# Nanobody design against DNA polymerase III subunit chi

The target is DNA polymerase III subunit chi from a Gammaproteobacteria bacterium.

Target sequence: MIFYYLISKLKKIAFFYILNDINQYRNNICQVIKQYYKKEYKIVVVANSDDLIEEIDNELWKFEQISFIPHTTYKKLDSTAPIIICKKNQIPENLVNSEFEILINLSDDFPKDYERYKIIIEFVLPDENMKKKSRDHYIMYKKNNFETIHEKILANG

Starting nanobody, numbered sequentially along the chain: EVQLQESGGGLVQAGGSLRLSCAASGSISRYLALGWYRQAPGKQREVVAVIQLGGSTVYVDSVKGRFTISRDNAKNTVYLQMNSLKPEDTAVYYCNVVGLRGTVRHEWGKGTLVTVSS

Predicted complex (target, then binder):
Amino acid sequence: MIFYYLISKLKKIAFFYILNDINQYRNNICQVIKQYYKKEYKIVVVANSDDLIEEIDNELWKFEQISFIPHTTYKKLDSTAPIIICKKNQIPENLVNSEFEILINLSDDFPKDYERYKIIIEFVLPDENMKKKSRDHYIMYKKNNFETIHEKILANG
Amino acid sequence: EVQLQESGGGLVQAGGSLRLSCAASGSISRYLALGWYRQAPGKQREVVAVIQLGGSTVYVDSVKGRFTISRDNAKNTVYLQMNSLKPEDTAVYYCNVVGLRGTVRHEWGKGTLVTVSS
């Protein structure tokens, strides 16, 4: 269809959300998840550690519980969940299909499967080592023809 | 949710120009892409031009070289400059957000009528 062909010519987007307060990290992750979930996107969230996955899982269940945000983790996979939270080596390839257009990359690694996603989201943490990681990822996204956008996260959106 | 209001339509002779405006009630910098659409009588609404947050633009072939989409984030306004207008450009023109799969996830405004006479 001409419309799909036209939209397919738009660049993919890499968002770099600048975080000034590390204590707001989990809340900001959940706010970004909520934002895209409300727009009916399906999301993969990739983290470095089981501890972070559990923190996000717990925060999502507390975060606006009246609004209920369905998600699944590596501990209990649900083939219908619009949000999958996992570690890099635990991506359930049988559940992540073409409808999952958004990656939230909370890992230290540049995503090897970057071509799958239309939007990739990174958080720029205030630590200098983490800022260096973000600059390295920025360069890789630009090299791969992504449109890169830096956004400040204001507490309470 | 931001509200979008179209303006700038009217009657114009073939070969003429018009500039459409899409005024937003709030910041448009939060939207990944904004677009102009048009609907001719008895036809389905179709995309005309899209501008992405970073400035990238795409156009349908029928308007390439004649139409220019632009944005002014300070004024929260998206524009469509239409030059070398043809009778087949006659339609109600709408602006809206553009989804990644091409779906529109925001309500449509009233649009602005452009009539191009021969």

All structures and binding effects described here are computed, and only experiments could confirm them.

## 1. V58->D

Predicted binding is reduced by V58->D. In the reference, initially the starting nanobody, this CDR2 valine rests against target L6, K9 and L10. The mutant cannot be placed reliably on the target. A carboxylate probably suits the two leucines poorly, even with a lysine nearby.

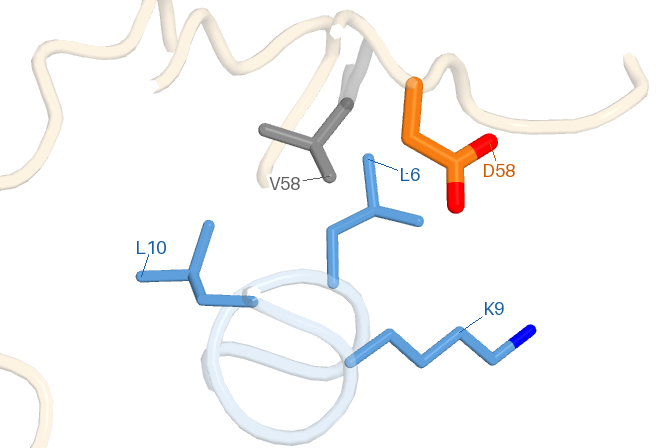
V58->D beside target L6, K9 and L10, with the old side chain gray, the new one orange and target residues blue. In every panel, a dashed line is a polar contact in that particular model; only those that persist from model to model count as bonds in the text.

## 2. Q52->T + R105->L

Together, Q52->T + R105->L have a negative predicted effect. Q52 in CDR2 lies against target L10 and I13 and hydrogen-bonds to the K11 backbone. R105 in CDR3 bonds to the target's K39 backbone and contacts Y41. The mutant's binding mode is uncertain, and either replacement could be responsible.

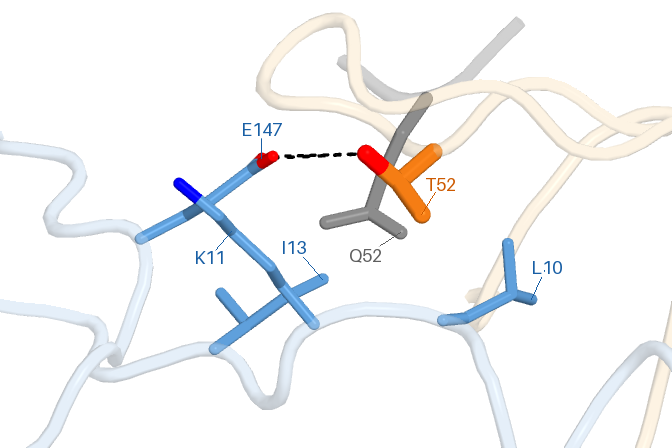
Q52->T with target L10, K11, I13 and E147.

## 3. V58->Y

V58->Y is predicted to be damaging. No dependable model of the complex emerges, but the ring may be too bulky for the space valine occupies against target L6, K9 and L10.

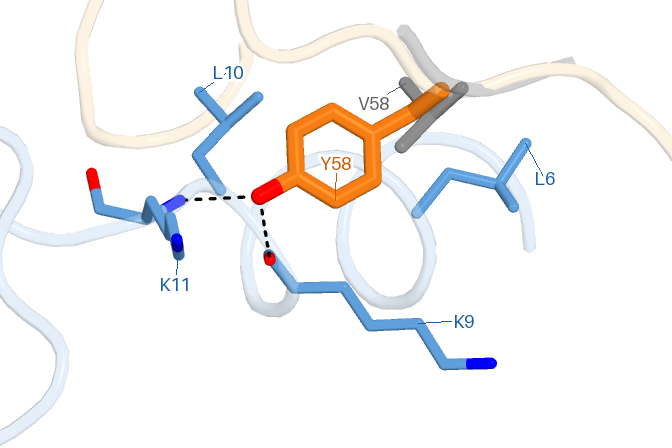
V58->Y with target L6, K9, L10 and K11.

## 4. Q52->Y

Predicted affinity falls with Q52->Y, and the mutant's placement is unresolved. Glutamine's slim, flexible chain touches target L10 and I13 while bonding to the K11 backbone, a combination that a rigid ring probably cannot reproduce.

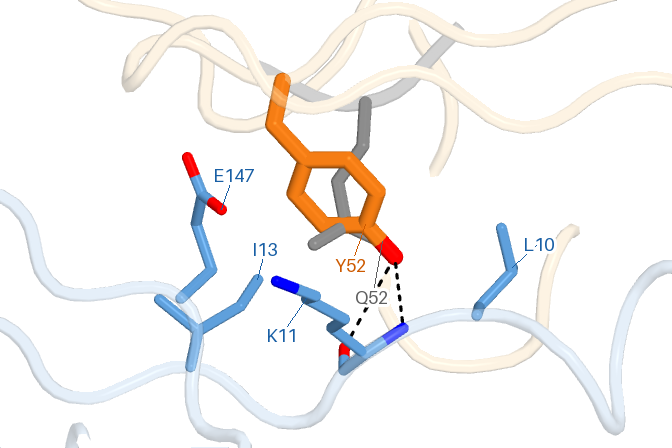
Q52->Y with target L10, K11, I13 and E147.

## 5. G99->N

G99->N, in CDR3, is predicted to be beneficial. Glycine only grazes target I7 and Y41, and asparagine only grazes F3, so direct contacts explain little.

Elsewhere, the backbones of binder G55 and S56 gain hydrogen bonds to target E147, Q52 trades packing on target I13 for K11, and R105 leaves target Y41. The benefit may come from better seating of CDR2. This mutant becomes the reference.

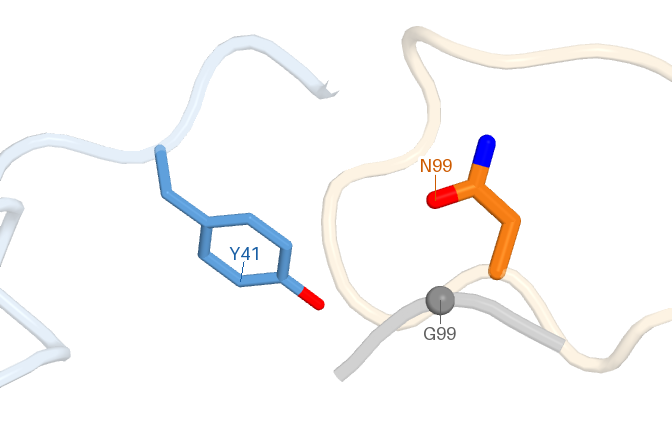
G99->N with target Y41.

## 6. G54->K

With G54->K, predicted affinity falls sharply. This CDR2 glycine sits at the edge of contact with target E147 and I149. Lysine might in principle pair with the glutamate, but the mutant finds no convincing binding mode. The loop may need glycine's small size or backbone freedom.

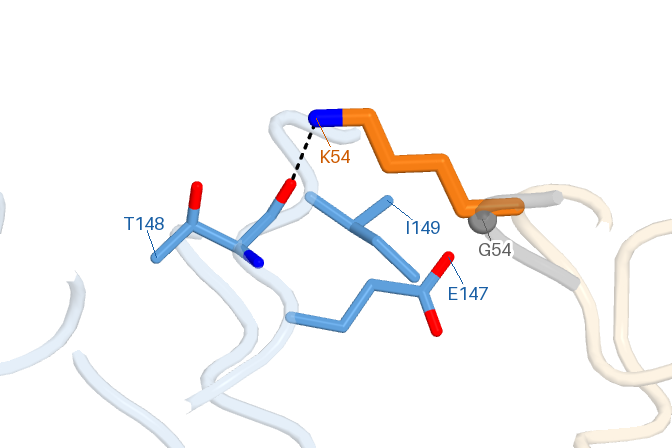
G54->K with target E147, T148 and I149.

## 7. L53->I

Predicted binding is improved by L53->I. Both CDR2 side chains cover the target strand residues F15 and I149, while binder Q52 shifts its packing from target K11 back to I13. Isoleucine keeps the hydrophobic match, and its branching near the backbone may fit better. The replacement joins G99->N in the reference.

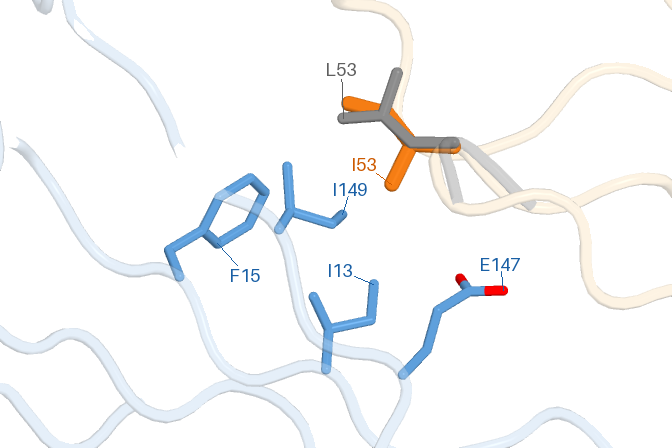
L53->I with target I13, F15, E147 and I149.

## 8. T103->I

The predicted effect of T103->I is negative. This CDR3 threonine has no persistent target contact, and isoleucine merely brushes target F3. Binder Y37 gains contact with F3, and L100 moves from target I7 to K118 and I119. These shifts do not clearly explain the decline.

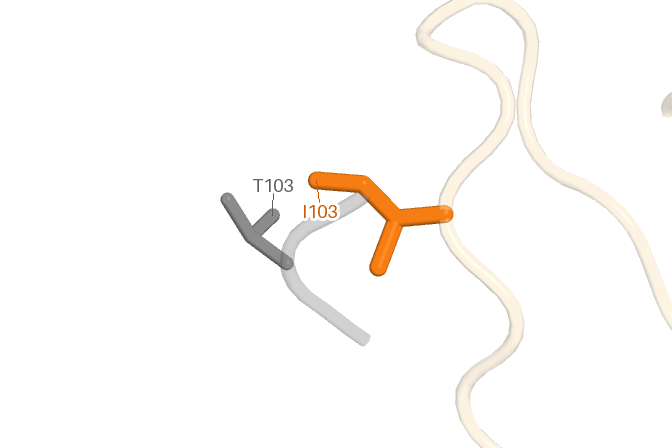
T103->I, with the old binder overlaid on the new pose and no target residue near enough to draw.

## 9. R101->V

R101->V is predicted to be deleterious. The CDR3 arginine hydrogen-bonds to the target's E40 backbone, rests on Y41 and forms a salt bridge with target E101. Valine touches target Y41, E101 and K118 but makes neither polar interaction, which probably accounts for the loss. Binder K64 also approaches the like-charged target K9.

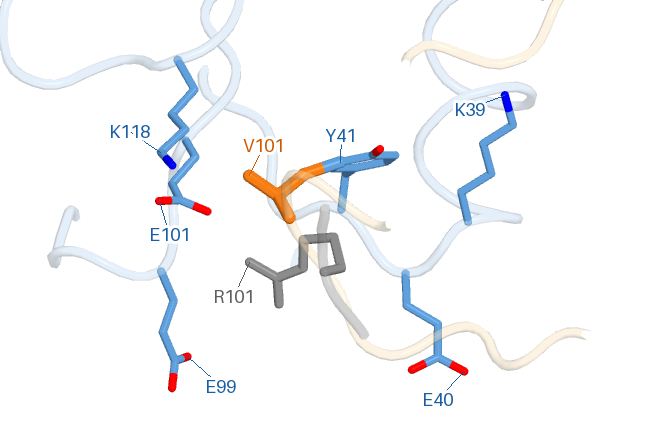
R101->V with target K39, E40, Y41, E99, E101 and K118.

## 10. R30->Q + R101->L

Predicted binding is greatly reduced by R30->Q + R101->L. In CDR1, R30's salt bridge to target E151 gives way to a glutamine hydrogen bond with target Q35 and contact with K39. L101 touches target S98 in place of arginine's partners E40, Y41 and E101.

The nanobody shifts: L32 and I53 leave target F15, and G54 loses its backbone bond to target E147. New contacts elsewhere apparently do not compensate, and the two replacements' contributions cannot be separated.

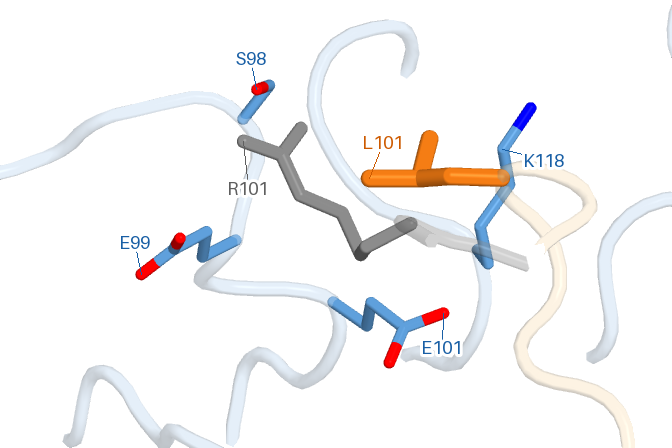
R101->L with target S98, E99, E101 and K118, the old binder overlaid on the new pose.

## 11. Q52->L + V58->A

Q52->L + V58->A is predicted to be severely damaging, and the mutant has no well-defined position on the target. Leucine cannot make Q52's hydrogen bonds to the target's K11 backbone and E147, while alanine offers less surface than valine to target L6, K9 and L10. This mutant alone cannot show which matters.

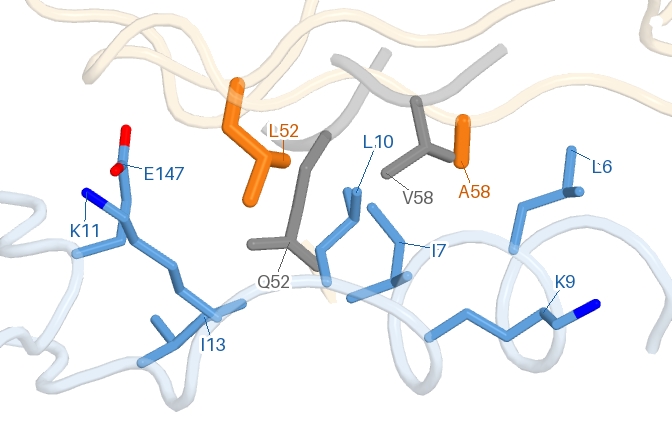
Q52->L + V58->A with target L6, I7, K9, L10, K11, I13 and E147.

## 12. G55->Q + S56->T

Predicted binding is essentially unchanged by G55->Q + S56->T. Both CDR2 positions keep their backbone bonds to target E147. Threonine preserves serine's additional hydrogen bond to E147 and its contact with target K11, and adds packing on E147. Retaining this network probably explains the tolerance. The reference keeps G55 and S56.

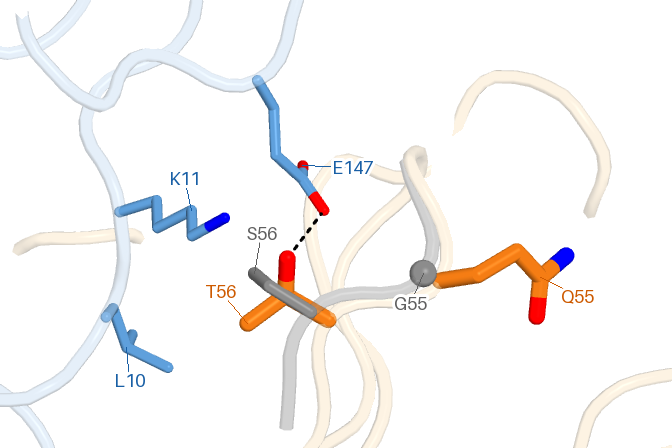
G55->Q + S56->T with target L10, K11 and E147.

## 13. V58->A

On its own, V58->A is predicted to be advantageous. Alanine keeps valine's contacts with target L6 and L10 but drops K9. Binder V50 now reaches L6, and S56 gains a bond to the target's K11 backbone while exchanging one hydrogen bond to E147 for packing.

A small nonpolar group may let CDR2 settle more snugly, consistent with the poorer predictions for aspartate and tyrosine. The result also points to Q52->L as the main liability in mutant 11. A58 enters the reference.

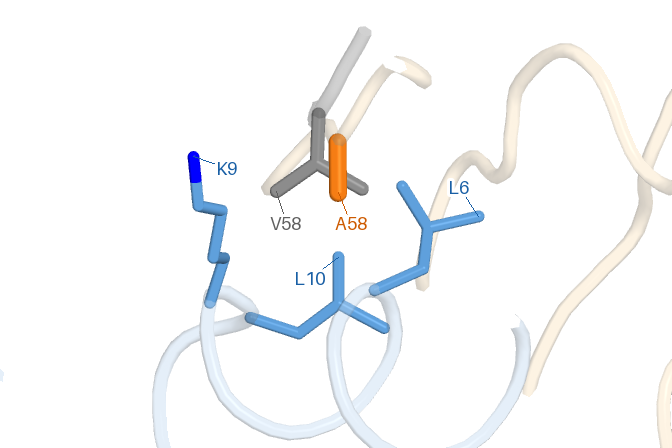
V58->A with target L6, K9 and L10.

## 14. R30->H

R30->H has a strongly negative predicted effect. Histidine, shorter and mostly uncharged, gives up the salt bridge to target E151 and instead contacts Q35 and K39, hydrogen-bonding to Q35. In CDR2, G54 and S56 lose backbone bonds to target E147. Glutamine made similar contacts in mutant 10, suggesting that the R30 salt bridge helps position the whole nanobody.

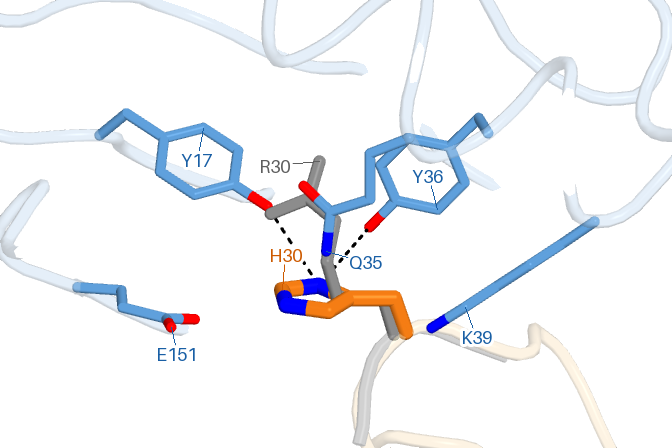
R30->H with target Y17, Q35, Y36, K39 and E151, the old binder overlaid on the new pose.

## 15. Y59->L + R101->N

Predicted affinity rises with Y59->L + R101->N. Position 59 in CDR2 only skims target L6, before and after. In this reference, R101 bonds to the target's E40 and E99 backbones, with no salt bridge. Asparagine keeps the E40 bond, the Y41 contact and a bond from its own backbone to target Y4, and exchanges E99 for the K39 backbone.

Binder V50 moves from target L6 to I7 and L10, and V60 picks up L6. Hydrogen bonding seems to matter more than charge at 101, though neither replacement is tested alone. Both are carried forward.

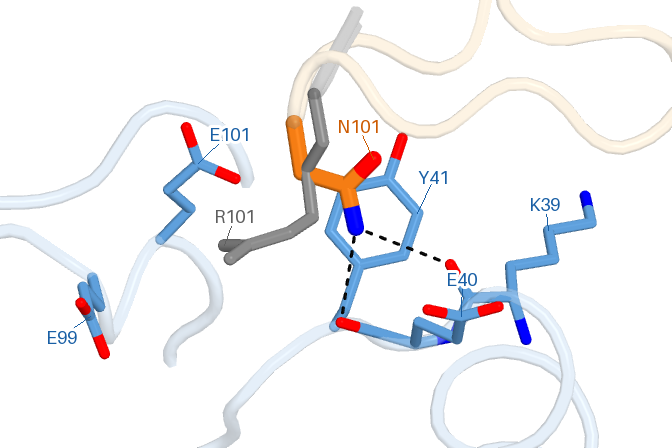
R101->N with target K39, E40, Y41, E99 and E101.

## 16. N101->R + T103->I

The pair N101->R + T103->I is predicted to be neutral. Arginine retains the contacts with target Y4, E40 and Y41 but loses the K39 backbone bond. Binder N99 now bonds to that backbone and touches Y41, possibly compensating. Isoleucine rests on target E40, as threonine does in this reference. The reference stands, and asparagine appears not to be essential at 101.

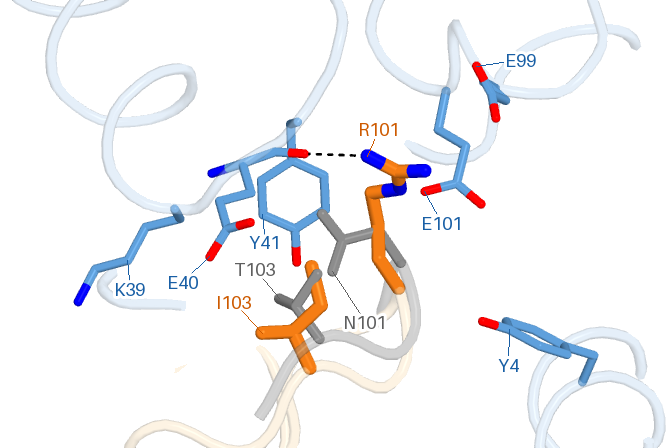
N101->R + T103->I with target Y4, K39, E40, Y41, E99 and E101.

## The final design and what the target favors

The best design is mutant 15, carrying L53->I + V58->A + Y59->L + G99->N + R101->N. Its interface is confidently modelled, and its predicted binding is greatly improved over the start.

Final sequence: EVQLQESGGGLVQAGGSLRLSCAASGSISRYLALGWYRQAPGKQREVVAVIQIGGSTALVDSVKGRFTISRDNAKNTVYLQMNSLKPEDTAVYYCNVVNLNGTVRHEWGKGTLVTVSS

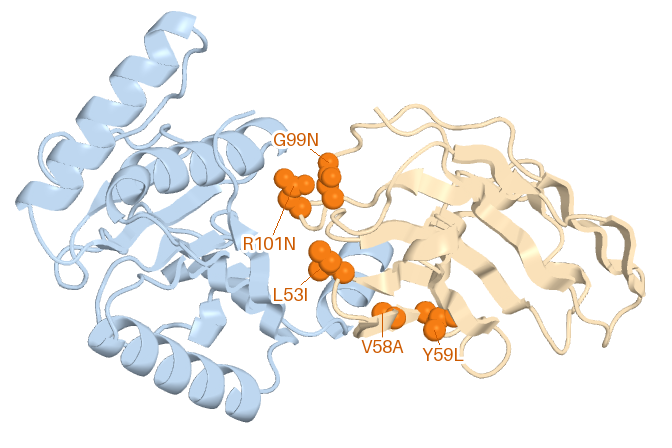
The final complex, with the target pale blue, the binder pale orange and side chains that differ from the start as orange spheres.

The predictions favor compact hydrophobic side chains over the target's F3, L6, I7 and L10, supplied by binder V47, V50, A58, V60 and V98, with alanine the best residue tried at 58. Binder L32 and I53 cover the neighboring patch of target F15, I119 and I149.

Polar contacts appear to hold these surfaces in register. The models favor arginine at binder position 30 for target E151, glutamine at 52 for the K11 backbone and E147, and a loop at 54 to 56 whose backbone can bond to E147. In CDR3, they favor asparagine over glycine at 99, and a hydrogen-bonding asparagine or arginine at 101 for the target's K39 to Y41 segment.

The predictions argue against giving up R30, placing lysine at 54, putting acidic or aromatic residues at 58, or trading the polar side chains at 52 and 101 for hydrophobic ones.